# Side-chain changes in a minibinder against a DUF4240 protein

The starting design was an 89-residue minibinder that laid its strands and a helix against a DUF4240 domain-containing protein from Thermoactinomycetaceae.

Starting design: PSNATVVGDDGEHIRLEVPDPADPDRVFVVLVRRDGNGDPIARVALVPRPDAAPVQEGDLNTPMPRSVRRDVREAVAAHLGGDLYRFAQ

Target, possibly one domain of the full protein: MLAEWLITEYEQNGHLAAEGEVYLPVSAIHEFVKDCVDLNIAIIGLDYVLKQDENFYIRLNSLDCSEILASFTDWNSLVEYCNHIVLSNIEGEQTSENMEYFIPIMIEEFNWRISHLL

This is the structural model for those sequences.
Amino acid sequence: MLAEWLITEYEQNGHLAAEGEVYLPVSAIHEFVKDCVDLNIAIIGLDYVLKQDENFYIRLNSLDCSEILASFTDWNSLVEYCNHIVLSNIEGEQTSENMEYFIPIMIEEFNWRISHLL
Amino acid sequence: PSNATVVGDDGEHIRLEVPDPADPDRVFVVLVRRDGNGDPIARVALVPRPDAAPVQEGDLNTPMPRSVRRDVREAVAAHLGGDLYRFAQ
Repeated sequence: MLAEWLITEYEQNGHLAAEGEVYLPVSAIHEFVKDCVDLNIAIIGLDYVLKQDENFYIRLNSLDCSEILASFTDWNSLVEYCNHIVLSNIEGEQTSENMEYFIPIMIEEFNWRISHLL
Repeated sequence: PSNATVVGDDGEHIRLEVPDPADPDRVFVVLVRRDGNGDPIARVALVPRPDAAPVQEGDLNTPMPRSVRRDVREAVAAHLGGDLYRFAQ
């Protein structure tokens, strides 16, 4: 999948976690979202990770757009909407802290269309 | 439905256990507290089942898988009587 490939492009600057999941530095989020837009990938959620004193904490508050996905019939519109919400949320959440990471939750057109064939 | 179980709450920390979906002989022990802004943050240790020994905050450094994060989030929300997700406008 393109999303899995895109994550590998950021792996060098991230933290490799369980099950091949990569924590991406918050400083990379705008570049990451731009790449998703260029690849036509939708970001439907964000989890945040705080690093303090070599410990990782998962913030339980998260961004989740999964409930609105069913209201779309056009993939390009879905991508534009979701990725815009991600950028708006990040702008509201950005801090000067150097210790925060994010975990993007992504979908691609193929997977979205298969979920609608049921 | 959440596979997380709240096993303790002393007012400062909520302790949960989540079965490891990849290994039936293991369990995630999750410790939830609030940061300096009052926002809930969680750490996790993966320990052998059936003995979920007490876990100190400093011992928790296991990455938390996505399914465990979802389960913990749902269980904590139910325990506190609120919604922890942020939604689009």

All structures were predicted, and all effects on binding were computed from them rather than measured.

Binder strand 4 made backbone hydrogen bonds with target I58 and L60, and strand 5 did likewise with target S62 and D64. Binder V32, P40, A42, V72, V76 and L84 formed a nonpolar pocket around target L60. From the binder's helix, R69 and R73 made salt bridges to target D47.

Each step was compared with the template, the best design up to that point. Mutations always refer to the binder.

## Step 1: P40→S

The predicted verdict on P40→S was an impaired binder. Proline had rested against target L60 and shared a backbone hydrogen bond with it, whereas serine only grazed the area. The backbone bonds to the target shifted from binder positions 40 and 42 to 39 and 41, suggesting that strand 4 had slipped out of register.

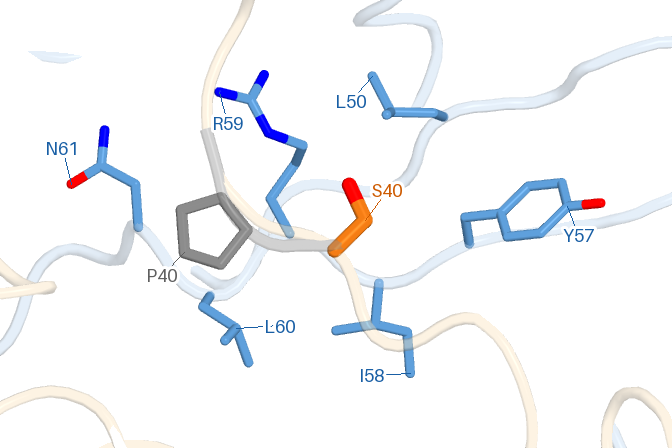
P40→S near target Y57, I58, R59 and L60, with the old side chain gray, the new one orange and target residues blue. The close-ups each come from a single predicted structure, whose polar contacts are dashed; the text follows the consensus of the predictions, so the two can differ.

## Step 2: R73→Q/L84→H

The short version for R73→Q/L84→H was much worse predicted binding. Both original residues had touched target L60, and R73 had paired with target D47. The variant could not be placed reliably, so its contacts were unknown. Removing the charge or making the pocket more polar could each have contributed.

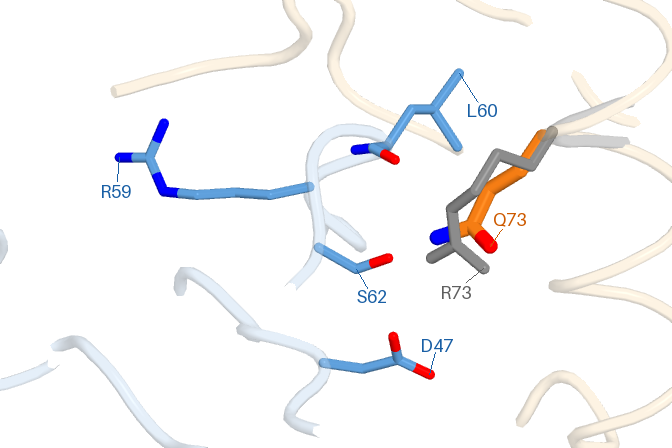
R73→Q near target D47, L60 and S62, with the variant laid onto the earlier design's pose.

## Step 3: I41→L/Y85→V

For I41→L/Y85→V, the computed binding outlook was positive. Leucine still lay against target Y57 and R59, and valine still met target D64. Nearby, binder L84 gained a backbone hydrogen bond with target S62, and binder F87 reached target E67. Valine favors strands and may have helped strand 5 settle, but neither mutation was tested alone. This variant became the template.

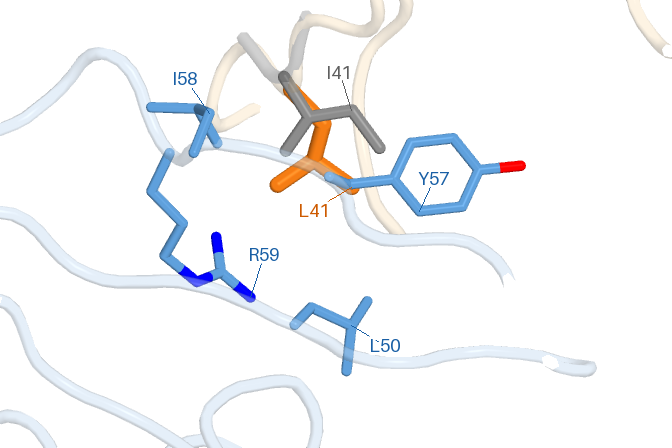
I41→L beside target Y57 and R59.

## Step 4: L84→I/A88→I

As I read the prediction, L84→I/A88→I was a loss for binding. I84 still touched target L60 but gave up leucine's contact with target N61 and backbone bond to S62. I88 reached target I85, losing alanine's backbone bond to target D64 and contact with C65. The branched side chains may have disturbed pairing at both ends of strand 5.

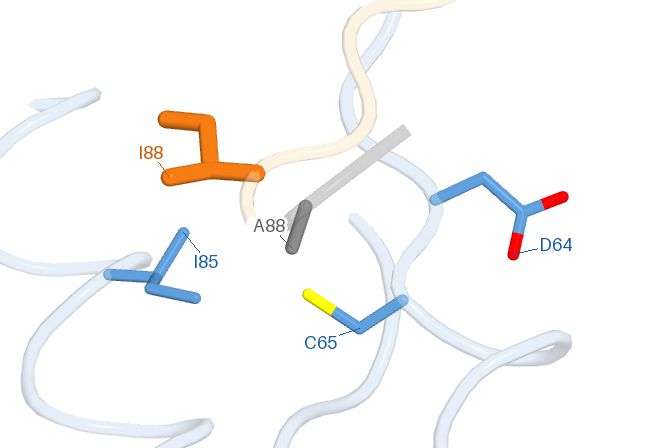
A88→I with target D64, C65 and I85.

## Step 5: D39→P

Introducing D39→P brought a steep decline in modelled binding. This strand 4 aspartate had made a salt bridge with target R59 and a hydrogen bond to target N61. Proline touched both but could supply neither interaction. Binder L84 and A88 also lost backbone bonds to the target, so the disturbance apparently spread.

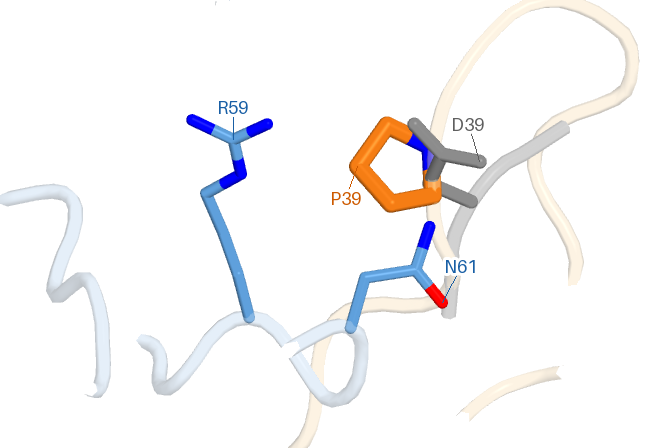
D39→P beside target R59 and N61.

## Step 6: P40→L

The verdict on P40→L was a weaker predicted binder. Leucine preserved proline's interactions with target L60 and added a backbone hydrogen bond to target N61. However, binder L84 lost contact with that asparagine, and binder R86 approached the similarly charged target R59. Since serine also fell short, proline's rigid ring may have mattered.

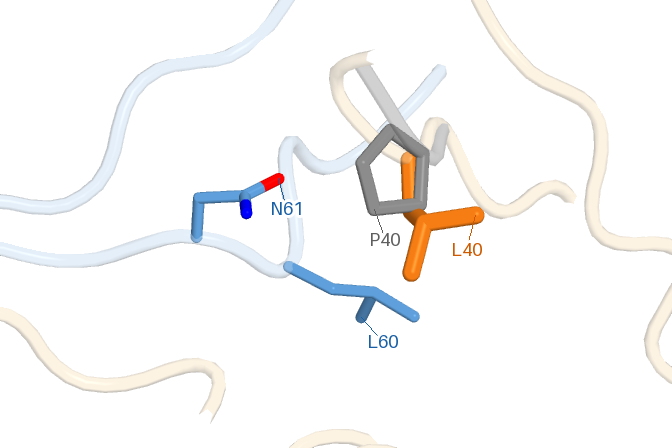
P40→L next to target L60 and N61.

## Step 7: R69→H

In short, R69→H was expected to bind far worse. Arginine had stretched from the helix to pair with target E21 and D47 while leaning on target I58. With histidine, no dependable binding arrangement emerged. Being shorter and mostly uncharged, it probably could not bridge the acids.

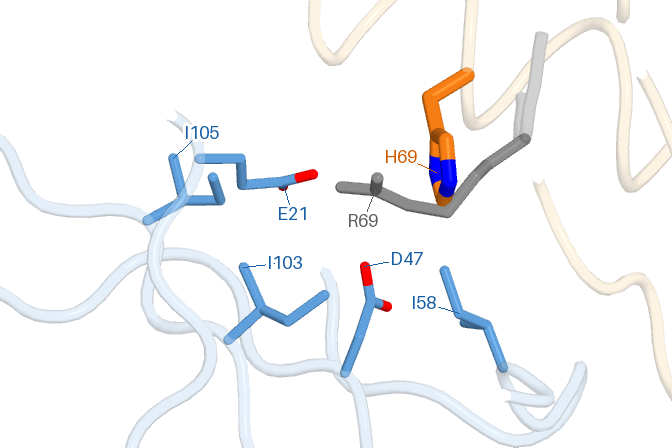
R69→H with target E21, D47 and I58.

## Step 8: D39→S/N61→L

The predicted outlook for D39→S/N61→L was strongly negative. Serine stayed against target R59 and N61 without aspartate's salt bridge or hydrogen bond. The binder's own N61, in a loop, had hydrogen-bonded to the backbone of target E54 and F56, while leucine made no lasting contact. Either loss of polar interactions could have been costly.

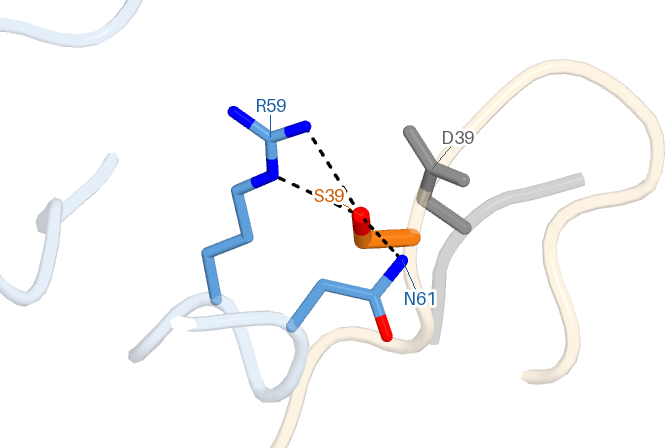
D39→S beside target R59 and N61.

## Step 9: V32→L/L84→S

I read V32→L/L84→S as a large loss for computed binding. V32, on strand 3, and L84 had both lined the pocket for target L60. One wall grew while another became small and polar, which may have spoiled the fit, although the variant's placement was too uncertain to tell.

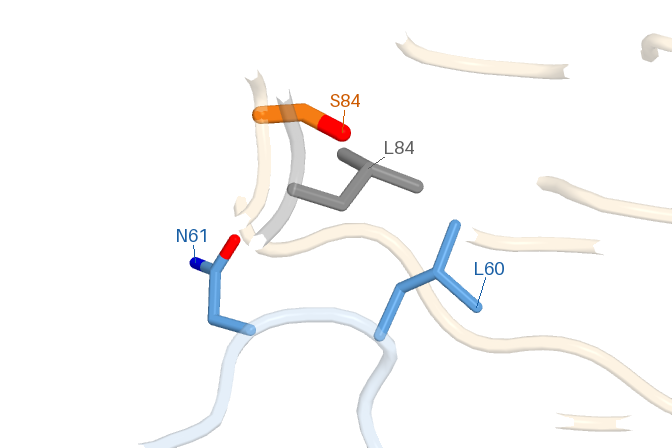
L84→S near target L60 and N61.

## Step 10: N37→H/R73→K

With N37→H/R73→K came a decline in predicted binding. Histidine turned a glancing loop contact with target S96 into a hydrogen bond. Lysine kept the salt bridge to target D47 but lost arginine's hydrogen bond to the backbone of target L60. This hinted that position 73 needed arginine's spread of hydrogen-bond donors as well as its charge, though histidine's effect could not be separated.

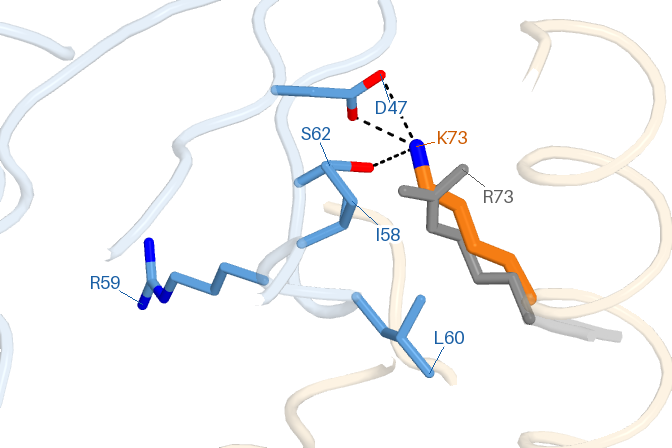
R73→K among target D47, L60 and S62.

## Step 11: R43→M

For R43→M, the computed verdict was an impaired binder. On strand 4, arginine had lain against target N55 and Y57 and hydrogen-bonded to both. Methionine retained only contact with the tyrosine, suggesting that a long side chain was insufficient without a polar tip.

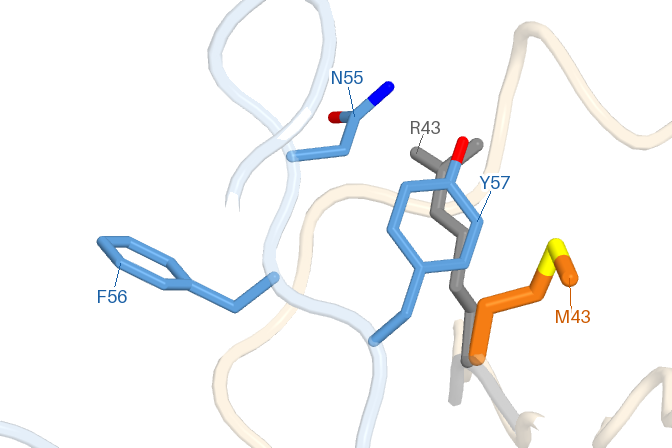
R43→M beside target N55 and Y57.

## Step 12: A42→L/R86→H

Put briefly, A42→L/R86→H meant much poorer modelled binding. Leucine added side-chain contact with target I58, but binder V72 came away from target L60. Histidine only brushed target D64, losing arginine's backbone bonds to target S62 and D64. Both a crowded pocket and a loosened strand 5 were plausible causes.

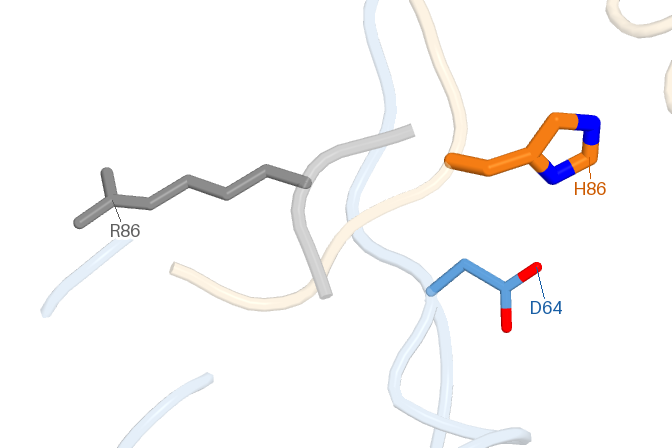
R86→H near target D64, with the old binder laid onto the new pose.

## Step 13: F87→R

The modelled binding outlook for F87→R was positive. On strand 5, phenylalanine had rested against two acids, target D64 and E67. Arginine formed a salt bridge with the latter, and binder R86 gained contact with target L63. A positive charge probably suited this acidic patch better than an aromatic ring. The variant became the template.

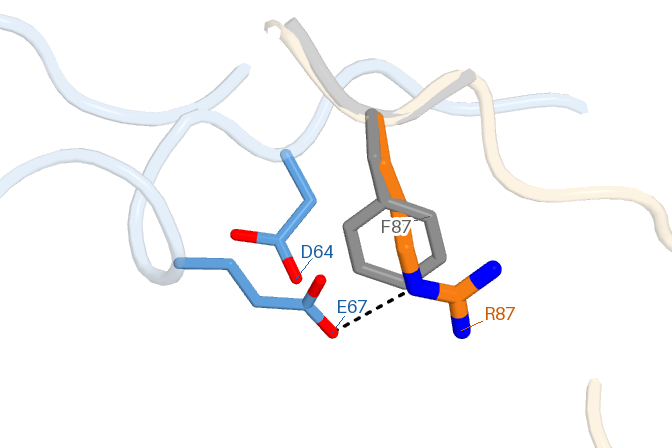
F87→R facing target D64 and E67.

## Step 14: V44→A/G82→I

By my reading, V44→A/G82→I was a gain for predicted binding. Neither position 44, on strand 4, nor position 82, in a loop, touched the target consistently before or after, so the contacts did not explain the result. Both mutations were carried into the template.

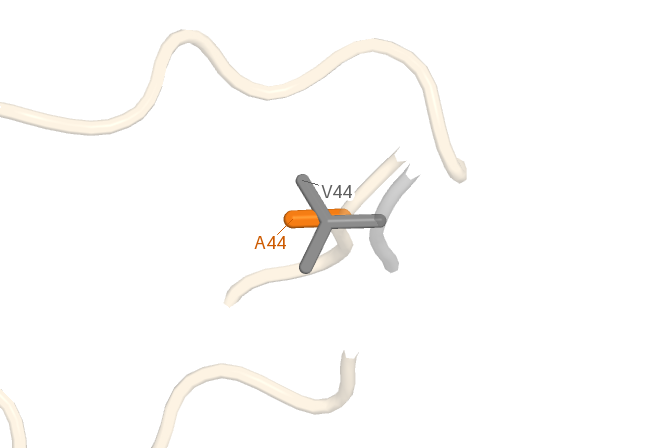
V44→A, with no target residue close enough to be drawn.

## Step 15: A42→I/L84→S

Introducing A42→I/L84→S lowered expected binding. Isoleucine kept the backbone bond to target I58, but its side chain met that residue instead of target L60. Serine lost leucine's hold on target L60, N61 and S62. Binder V32 also parted from target L60, suggesting a partly opened pocket.

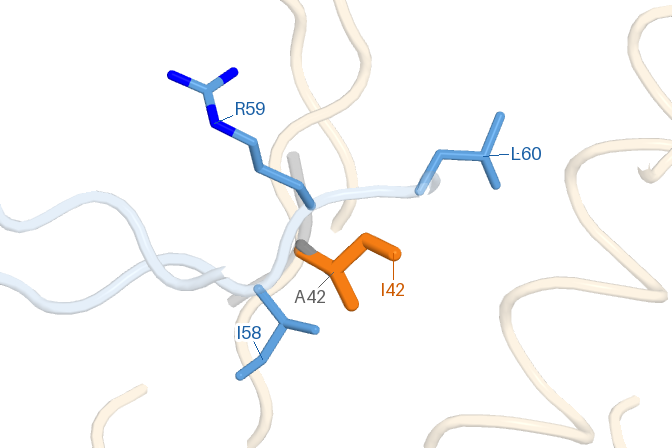
A42→I beside target I58, R59 and L60.

## Step 16: A42→V/P63→Y

The predicted verdict on A42→V/P63→Y was a poorer binder. Valine touched target I58 as well as L60, yet binder V32 again lost that leucine. In the loop, tyrosine exchanged proline's contacts with target A17 and A18 for target E19. Extra bulk at either site could have been responsible.

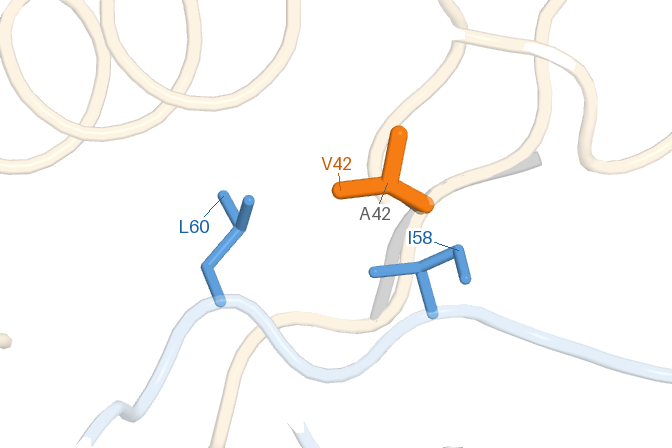
A42→V with target I58 and L60.

## Step 17: A42→Y

The upshot of A42→Y was far worse computed binding. Tyrosine kept alanine's backbone bond and touched target I58 and L60, but binder M64 and V72 lost their respective contacts with them. As with every larger residue tried here, another pocket residue let go of target L60, which pointed to crowding.

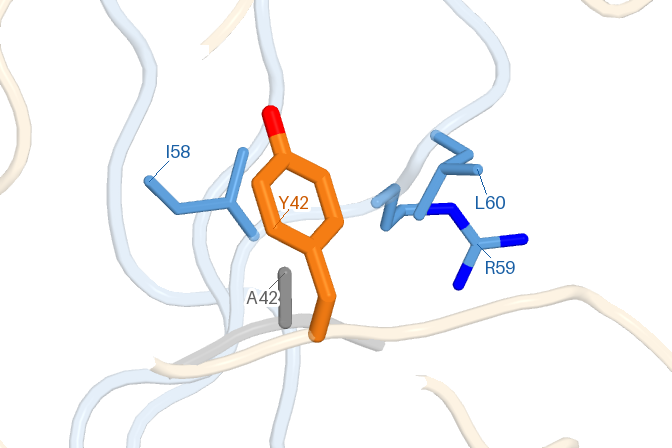
A42→Y against target I58, R59 and L60.

## Step 18: R87→L/Q89→A

For R87→L/Q89→A, the predicted outlook was negative. In the template, R87 had made salt bridges with both target D64 and E67, whereas leucine met target C65 and I85. The terminal alanine lost glutamine's backbone hydrogen bond to target Y81. The new nonpolar contacts apparently did not repay these combined losses.

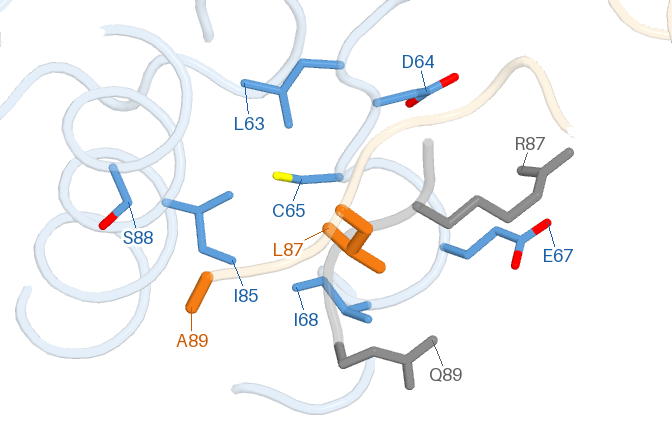
R87→L/Q89→A near target D64, C65, E67 and I85.

## The best design and what the predictions favored

The step 14 variant ranked highest. It carried I41→L/V44→A/G82→I/Y85→V/F87→R, had a confidently modelled interface and was predicted to bind far better than the start.

Final design: PSNATVVGDDGEHIRLEVPDPADPDRVFVVLVRRDGNGDPLARAALVPRPDAAPVQEGDLNTPMPRSVRRDVREAVAAHLGIDLVRRAQ

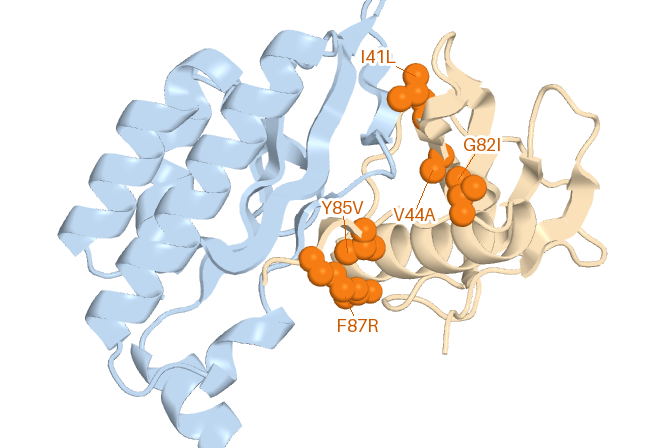
The whole final complex, with the target pale blue, the binder pale orange and side chains that differ from the start as orange spheres.

The predictions favored a binder that paired its backbone with target I58, L60, S62 and D64 while enclosing target L60. That pocket worked best with proline at binder position 40, a small alanine at 42, leucine at 84 and valines at 32, 72 and 76.

Around it, they favored complementary polar groups: binder R69 for target E21 and D47, binder R73 for target D47, binder R87 for target D64 and E67, and binder R43 for target N55. Aspartate was preferred at binder position 39, near target R59.

The changes to avoid were added bulk at 42, replacement of proline at 40, removal of those charged groups and anything that loosened the backbone pairing. Polar residues at 84 also looked unfavorable, although that evidence came only from paired mutations.